Side-chain changes in a minibinder for the thioredoxin domain of chicken NHL repeat-containing protein 2

The surface this binder covers, on the thioredoxin domain of chicken NHL repeat-containing protein 2, consists of a strand, a neighboring helix and the loops around them. It mixes aromatic and aliphatic side chains with several charged ones.

Target sequence: RERDLTVPELSRDLQWLNTEGPISLHKDLCGKVVVLDFFTYCCINCLHLLPDLHELEHQYSDKDGLVIIGVHSAKFPNEKVLDSIKSAVLRYNIVHPVVNDADATLWHELEVSCWPTLVILGPRGNMLFSLVGEGHKEKLFLFTSITLKFYKERGQ

The binder has 70 residues in three helices and starts as: MSEAELDAIRRRIERRVDEELDAEIIERGEIADFLKENVRRAARSLRSERRLRPLEKFLRRSAEQARRRR

Predicted structure:
Amino acid sequence: RERDLTVPELSRDLQWLNTEGPISLHKDLCGKVVVLDFFTYCCINCLHLLPDLHELEHQYSDKDGLVIIGVHSAKFPNEKVLDSIKSAVLRYNIVHPVVNDADATLWHELEVSCWPTLVILGPRGNMLFSLVGEGHKEKLFLFTSITLKFYKERGQ
Amino acid sequence: MSEAELDAIRRRIERRVDEELDAEIIERGEIADFLKENVRRAARSLRSERRLRPLEKFLRRSAEQARRRR
């Protein structure tokens, strides 16, 4: 079967933090390896991933071809409020871009089932790997490094 | 440790590569094969139990994590 699973594009009306404006997954991130972190700020297991993500983005920068995006997927309506998300992002020193996917559209489209979930995208927005739950530091680093190496060797 | 014992560890690693990483792979094909071959190559090149055991343990943890999601 030739069909690739490609991440759907986000609505331009969604709210973003830690970026100057909305990011297009297809246009702005073309050519990049992307790690999507599906989280909600009240989720303790999601917070446990943050040291691993911080370490990963210290090792690989946008110049290396890696971009991390937090996708906030609220469990309860009060978690959809941008100011509450912003306070949490500041409190936990999240510096990578965060999108408020208030209606959980991307969550449902990608069939995400629990917080946290990491999804690794290739340079065309093609979905390559998923890591469900916490505790996958070694796999996160392996899958990221392999993906970057794979596309670099092929002229990306 | 004998070469036979090291080869037994290597065979377990190679079997587990195919069995244990599939839960996390969304796109089958070239990149999945690239990942698996990189792990197999590491197993073939490592020459001591001290080097091979961490790689085997990494793969075992992957399988346990996949089962617990059920």

All structures and binding effects here are computed, not measured. Each step is compared with the reference, meaning the best design so far, and its changes carry forward only if it becomes the new reference.

1. F34Y+L35K changes two neighbors in binder helix 2. F34 rests on target I146, K149, F150 and E153, and L35 on target F129, L142, F143 and I146. Modelling the pair suggests far poorer binding, and no reliable complex emerges. Burying a lysine among hydrophobic groups is a likely cost, though the tyrosine may contribute.

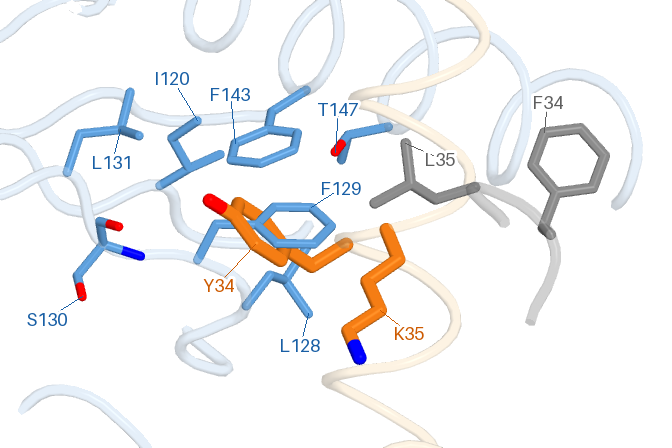
F34Y+L35K overlaid on the reference pose near target F129, F143 and T147, with old side chains gray, new ones orange and target residues blue. Throughout, dashed lines are the polar contacts of just the one model drawn; a bond that most other predictions lack is treated as absent in the text.

2. I31N+R69E replaces a helix 2 isoleucine that sits against target L128, F129, T147 and F150, and a helix 3 arginine with no steady partner. What happens to predicted binding is that it drops sharply. The binder cannot be placed with confidence. I suspect the polar asparagine in a greasy site, but the two changes are not separated.

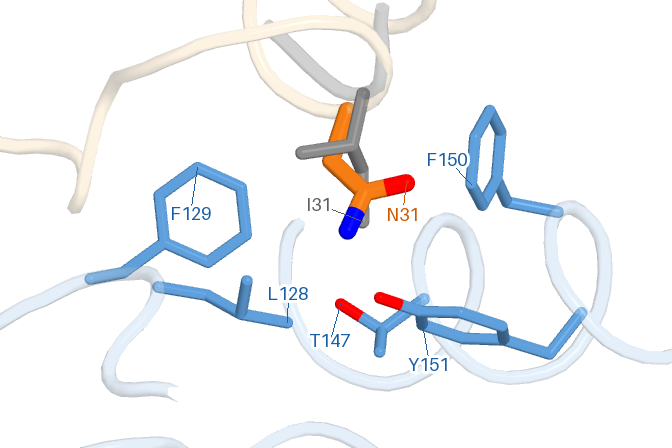
I31N overlaid on the reference pose, beside target L128, F129, T147 and F150.

3. E24G+I31L alters that same isoleucine along with helix 1 residue E24, which makes a backbone hydrogen bond to target S130 and a salt bridge to target K139, and touches target L131 and F143. If both are introduced, binding is expected to weaken greatly. There is no trustworthy pose to inspect. Glycine cannot make the salt bridge and may loosen the backbone, while leucine may be the wrong shape.

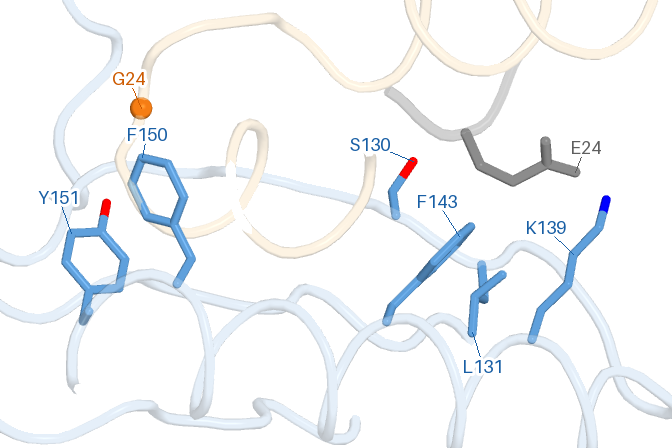
E24G overlaid on the reference pose, near target S130, L131, K139 and F143.

4. F34E puts an acid in place of the ring lying on target I146, K149, F150 and E153. Judged against the reference, it confers greatly diminished predicted binding. No dependable pose results, plausibly because glutamate gives up the ring's packing and brings negative charge near target E153.

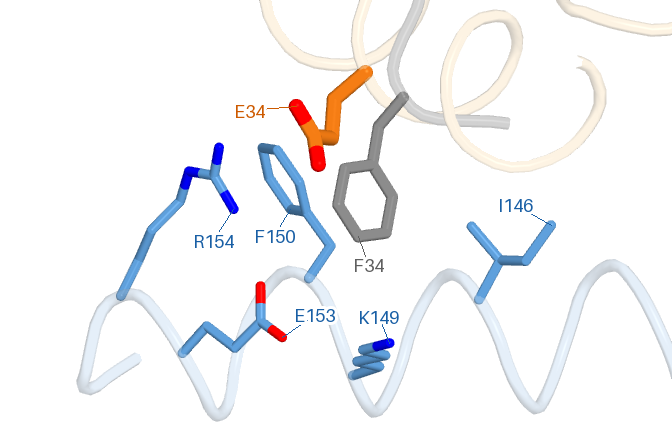
F34E with target I146, K149, F150 and E153.

5. F34I trades the same ring for a branched hydrophobic side chain. Given this change, the binder is expected to bind far worse. Its placement is again uncertain. Hydrophobicity alone seems insufficient here, and the reach and flat face of phenylalanine probably matter.

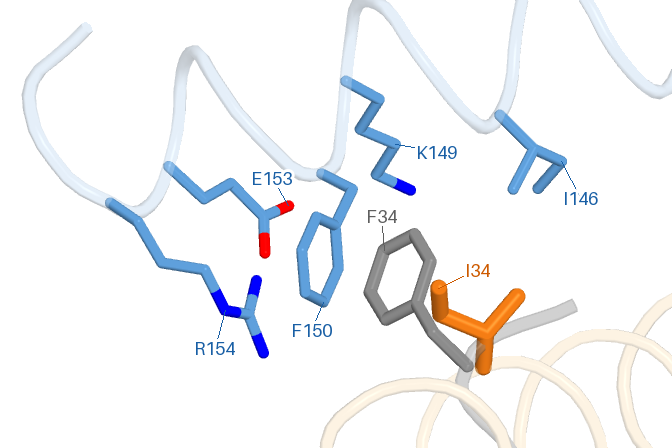
F34I overlaid on the reference pose, beside target I146, K149, F150 and E153.

6. E24V+L35M replaces the glutamate paired with target K139 and the leucine on target F129, L142, F143 and I146. The calculation suggests poorer binding. V24 keeps the backbone bond to target S130 but loses the salt bridge, and M35 no longer touches target L142. Either loss could outweigh the gains elsewhere, which include a salt bridge from binder E27 to target R124.

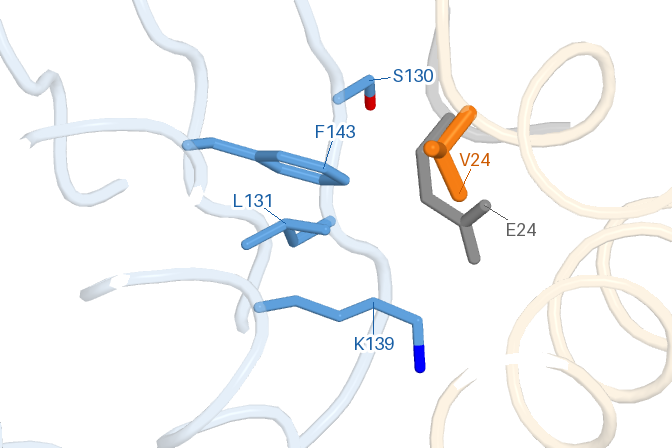
E24V with target S130, L131, K139 and F143.

7. F58Y adds a hydroxyl to a helix 3 ring that contacts target E138, K139 and L142. Predicted binding more or less stays put, so the reference stands. Y58 still meets target E138 and L142, and binder N38 and Q65 gain hydrogen bonds to target K149 and H136, respectively. This partly charged patch apparently tolerates a hydroxyl without rewarding it.

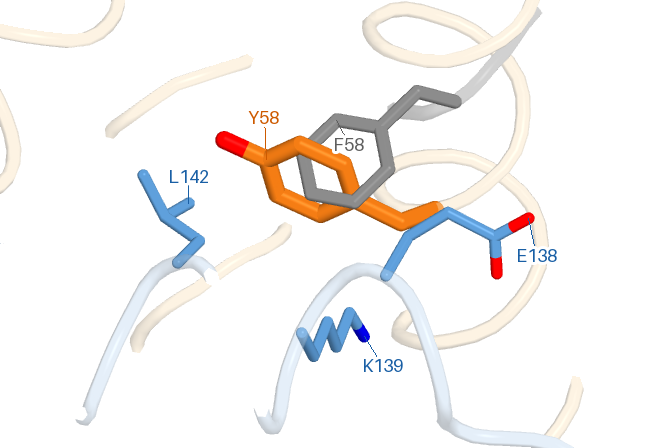
F58Y with target E138, K139 and L142.

8. E30W enlarges a helix 2 residue that leans on target F150. If it is introduced, binding is predicted to weaken severely. With no reliable pose, contacts cannot explain this. Tryptophan may be too bulky, or the acid may be useful near target R154.

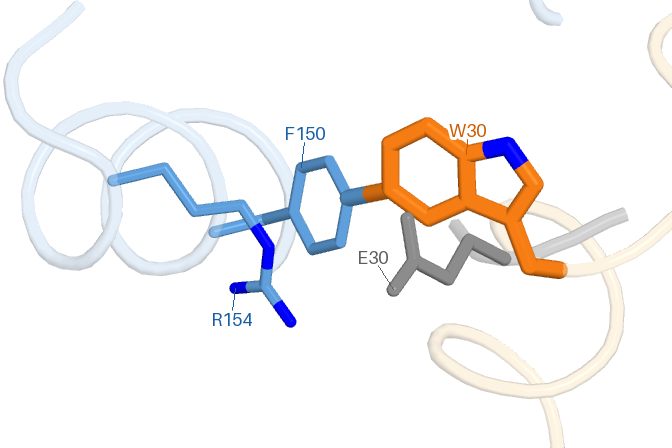
E30W with target F150 and R154.

9. R69D reverses a charge near the binder's C-terminus, where the arginine has no lasting target contact. Against the reference, it confers essentially no change in modelled binding. The aspartate finds no partner either, which probably explains the indifference.

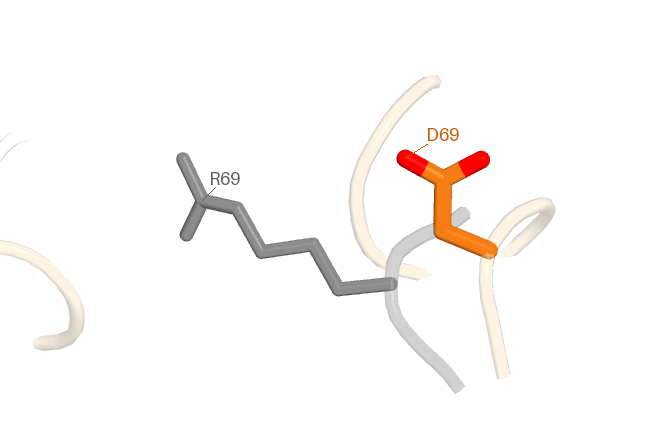
R69D with the old binder overlaid on the new pose and no target residue close enough to draw.

10. Q65K changes another helix 3 residue without a steady contact. With this lysine, the binder is expected to bind no differently. K65 hydrogen-bonds to the backbone of target E134 and touches target H136, but such contacts may do little more than replace those with water.

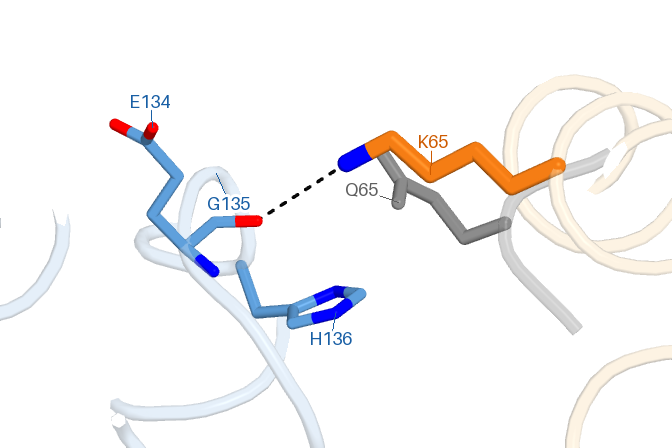
Q65K with target E134, G135 and H136.

11. I31F puts a ring where isoleucine meets target L128, F129, T147 and F150. Modelling suggests better binding, and this becomes the reference. F31 has the same partners, so it probably fills the site more fully. Nearby, binder E27 gains a backbone hydrogen bond to target M127, while binder residues 24 to 26 shed some packing.

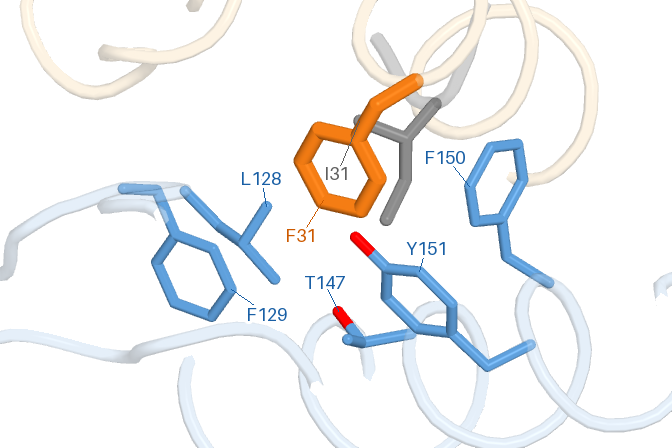
I31F among target L128, F129, T147, F150 and Y151.

12. I25V+E30R shortens a loop residue that only grazes target L128 and F129, and reverses the charge of E30, which lies on target F150 and now pairs with target R154. Predicted binding goes down steeply, leaving no credible pose. Repulsion between the arginines is a reasonable guess and fits the loss of the acid in step 8, although I25V cannot be cleared.

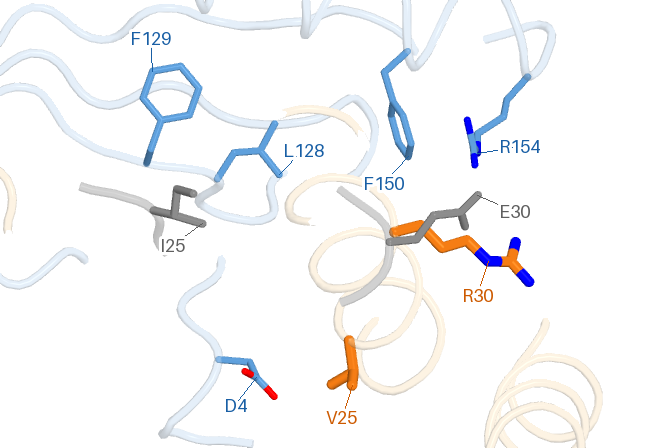
I25V+E30R with target L128, F129, F150 and R154.

13. L55F enlarges a helix 3 leucine that hardly reaches target L142. If it is introduced, binding is expected to improve, and it joins I31F in the reference. F55 now sits against target L142, suggesting that the larger side chain closes a gap. Binder E27 also ceases to lie near the like charge of target D4.

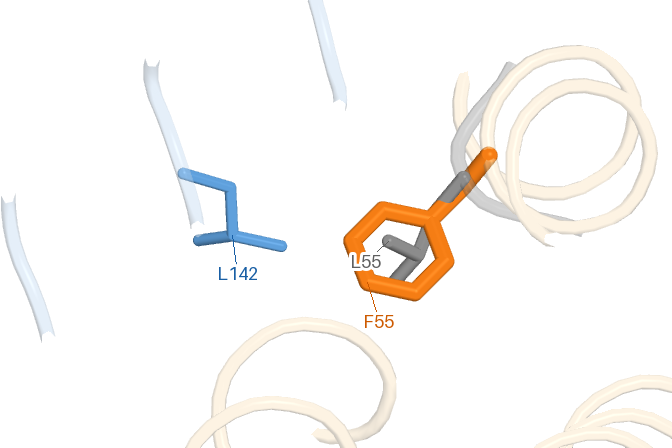
L55F with target L142.

14. N38W replaces a helix 2 asparagine that touches target I146 and hydrogen-bonds to target K149. Judged against the reference, it confers diminished computed binding. W38 contacts both residues, but the hydrogen bond goes, as does the packing of binder V39 on target F143 and binder F55 on target L142. The bulky ring may be levering other contacts apart.

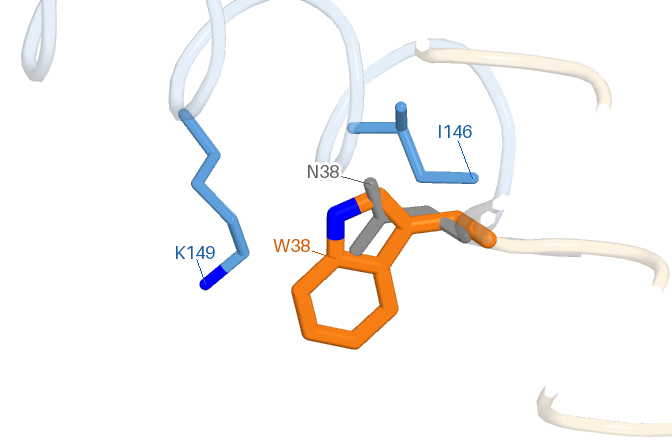
N38W with target I146 and K149.

15. L59F enlarges a helix 3 leucine that just brushes target K139. Given this change, the binder is predicted to bind less well. F59 finds no steady partner, binder Q65 loses a hydrogen bond to target H136, and binder E27 is back near target D4. The ring may disturb how the binder's own helices sit.

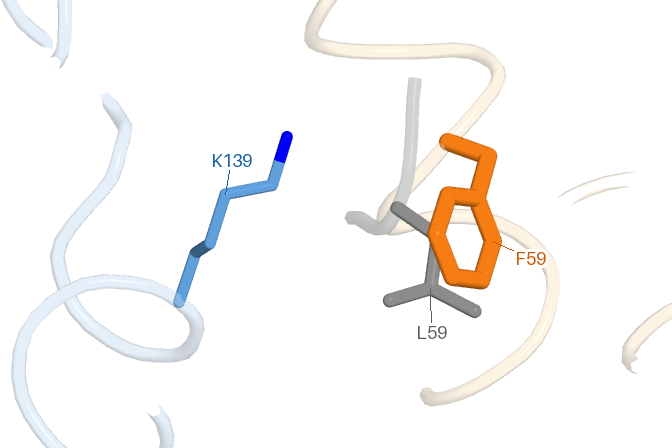
L59F with target K139.

16. L35F changes the leucine that now rests on target F143 and I146. The calculation suggests poorer binding. F35 reaches target F129 as well, but binder F31 loses that contact, and binder E24 stops packing against target L131 and K139. The ring seems to gain its place at its neighbors' expense.

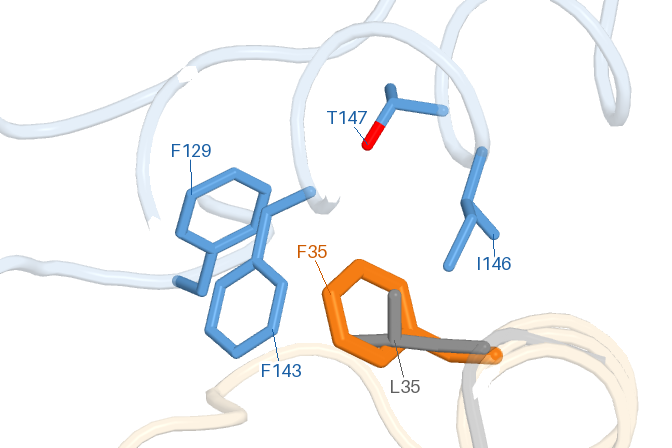
L35F with target F129, F143, I146 and T147.

17. P54A+F58M replaces a helix 3 proline with no steady target contact and the ring that lies on target E138, K139 and L142. Predicted binding goes up, and both changes enter the reference. A54 has no partner, M58 keeps target E138 and K139, and a backbone hydrogen bond to target K139 passes from binder position 58 to 59. Alanine may steady the helix, or flexible methionine may fit better, but neither can be credited alone.

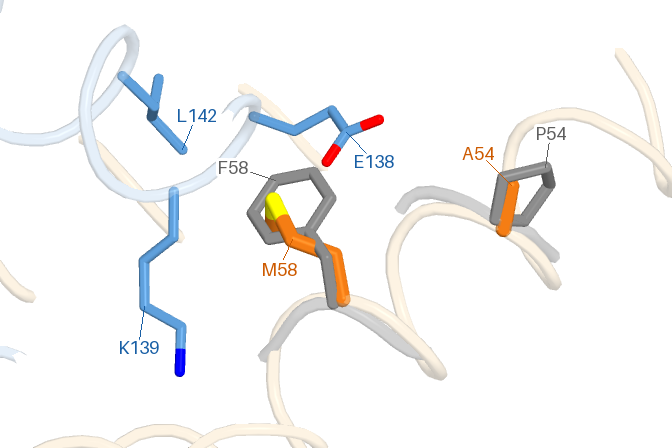
P54A+F58M with target E138, K139 and L142.

18. L59I changes the branching of the residue whose backbone now bonds to target K139. If it is introduced, predicted binding stays about the same, so the reference keeps leucine. I59 only skims target K139 and the hydrogen bond shifts to binder M58, apparently an even trade.

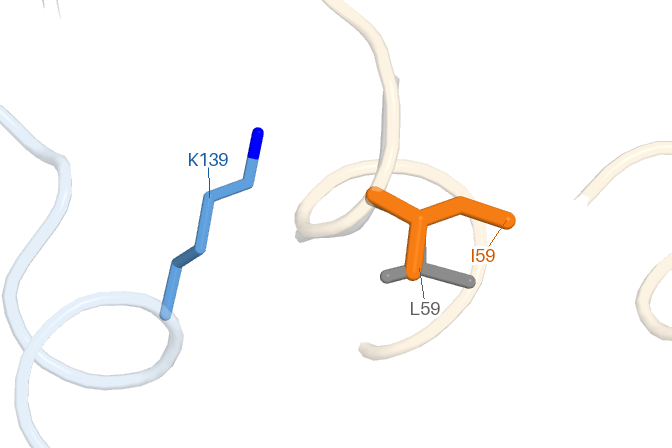
L59I with target K139.

The best design overall is the one from step 17, carrying I31F+P54A+L55F+F58M. It has a confidently modelled interface and is predicted to bind far better than the start.

Final sequence: MSEAELDAIRRRIERRVDEELDAEIIERGEFADFLKENVRRAARSLRSERRLRAFEKMLRRSAEQARRRR

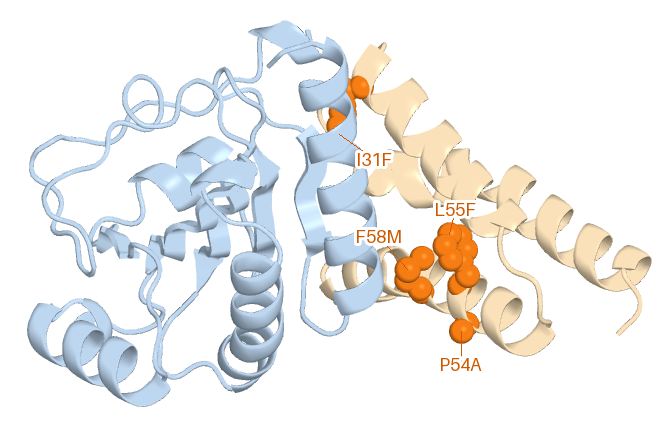
The whole final complex, with the target pale blue, the binder pale orange and side chains that differ from the start as orange spheres.

For this target, the predictions favor a closely fitted hydrophobic face on binder helix 2: phenylalanine at 31 between the target's strand and helix, phenylalanine at 34 along that helix, and leucine at 35. On binder helix 3 they favor phenylalanine at 55 to reach target L142, plus alanine at 54 and methionine at 58 as a pair. Around this core, the preferred model pairs the backbone of binder residues 24, 26 and 27 with the target strand, and sets acids at binder 24 and 30 opposite target K139 and R154.

The same predictions argue against giving up the ring at binder position 34 or placing large aromatics at 30, 35, 38 or 59. Less certainly, since the evidence comes from paired changes, they discourage polar side chains at 31 and 35, a positive charge at 30 and removal of the acid at 24. The single charge changes at 65 and 69 make little computed difference, so the fit of the core deserves attention first.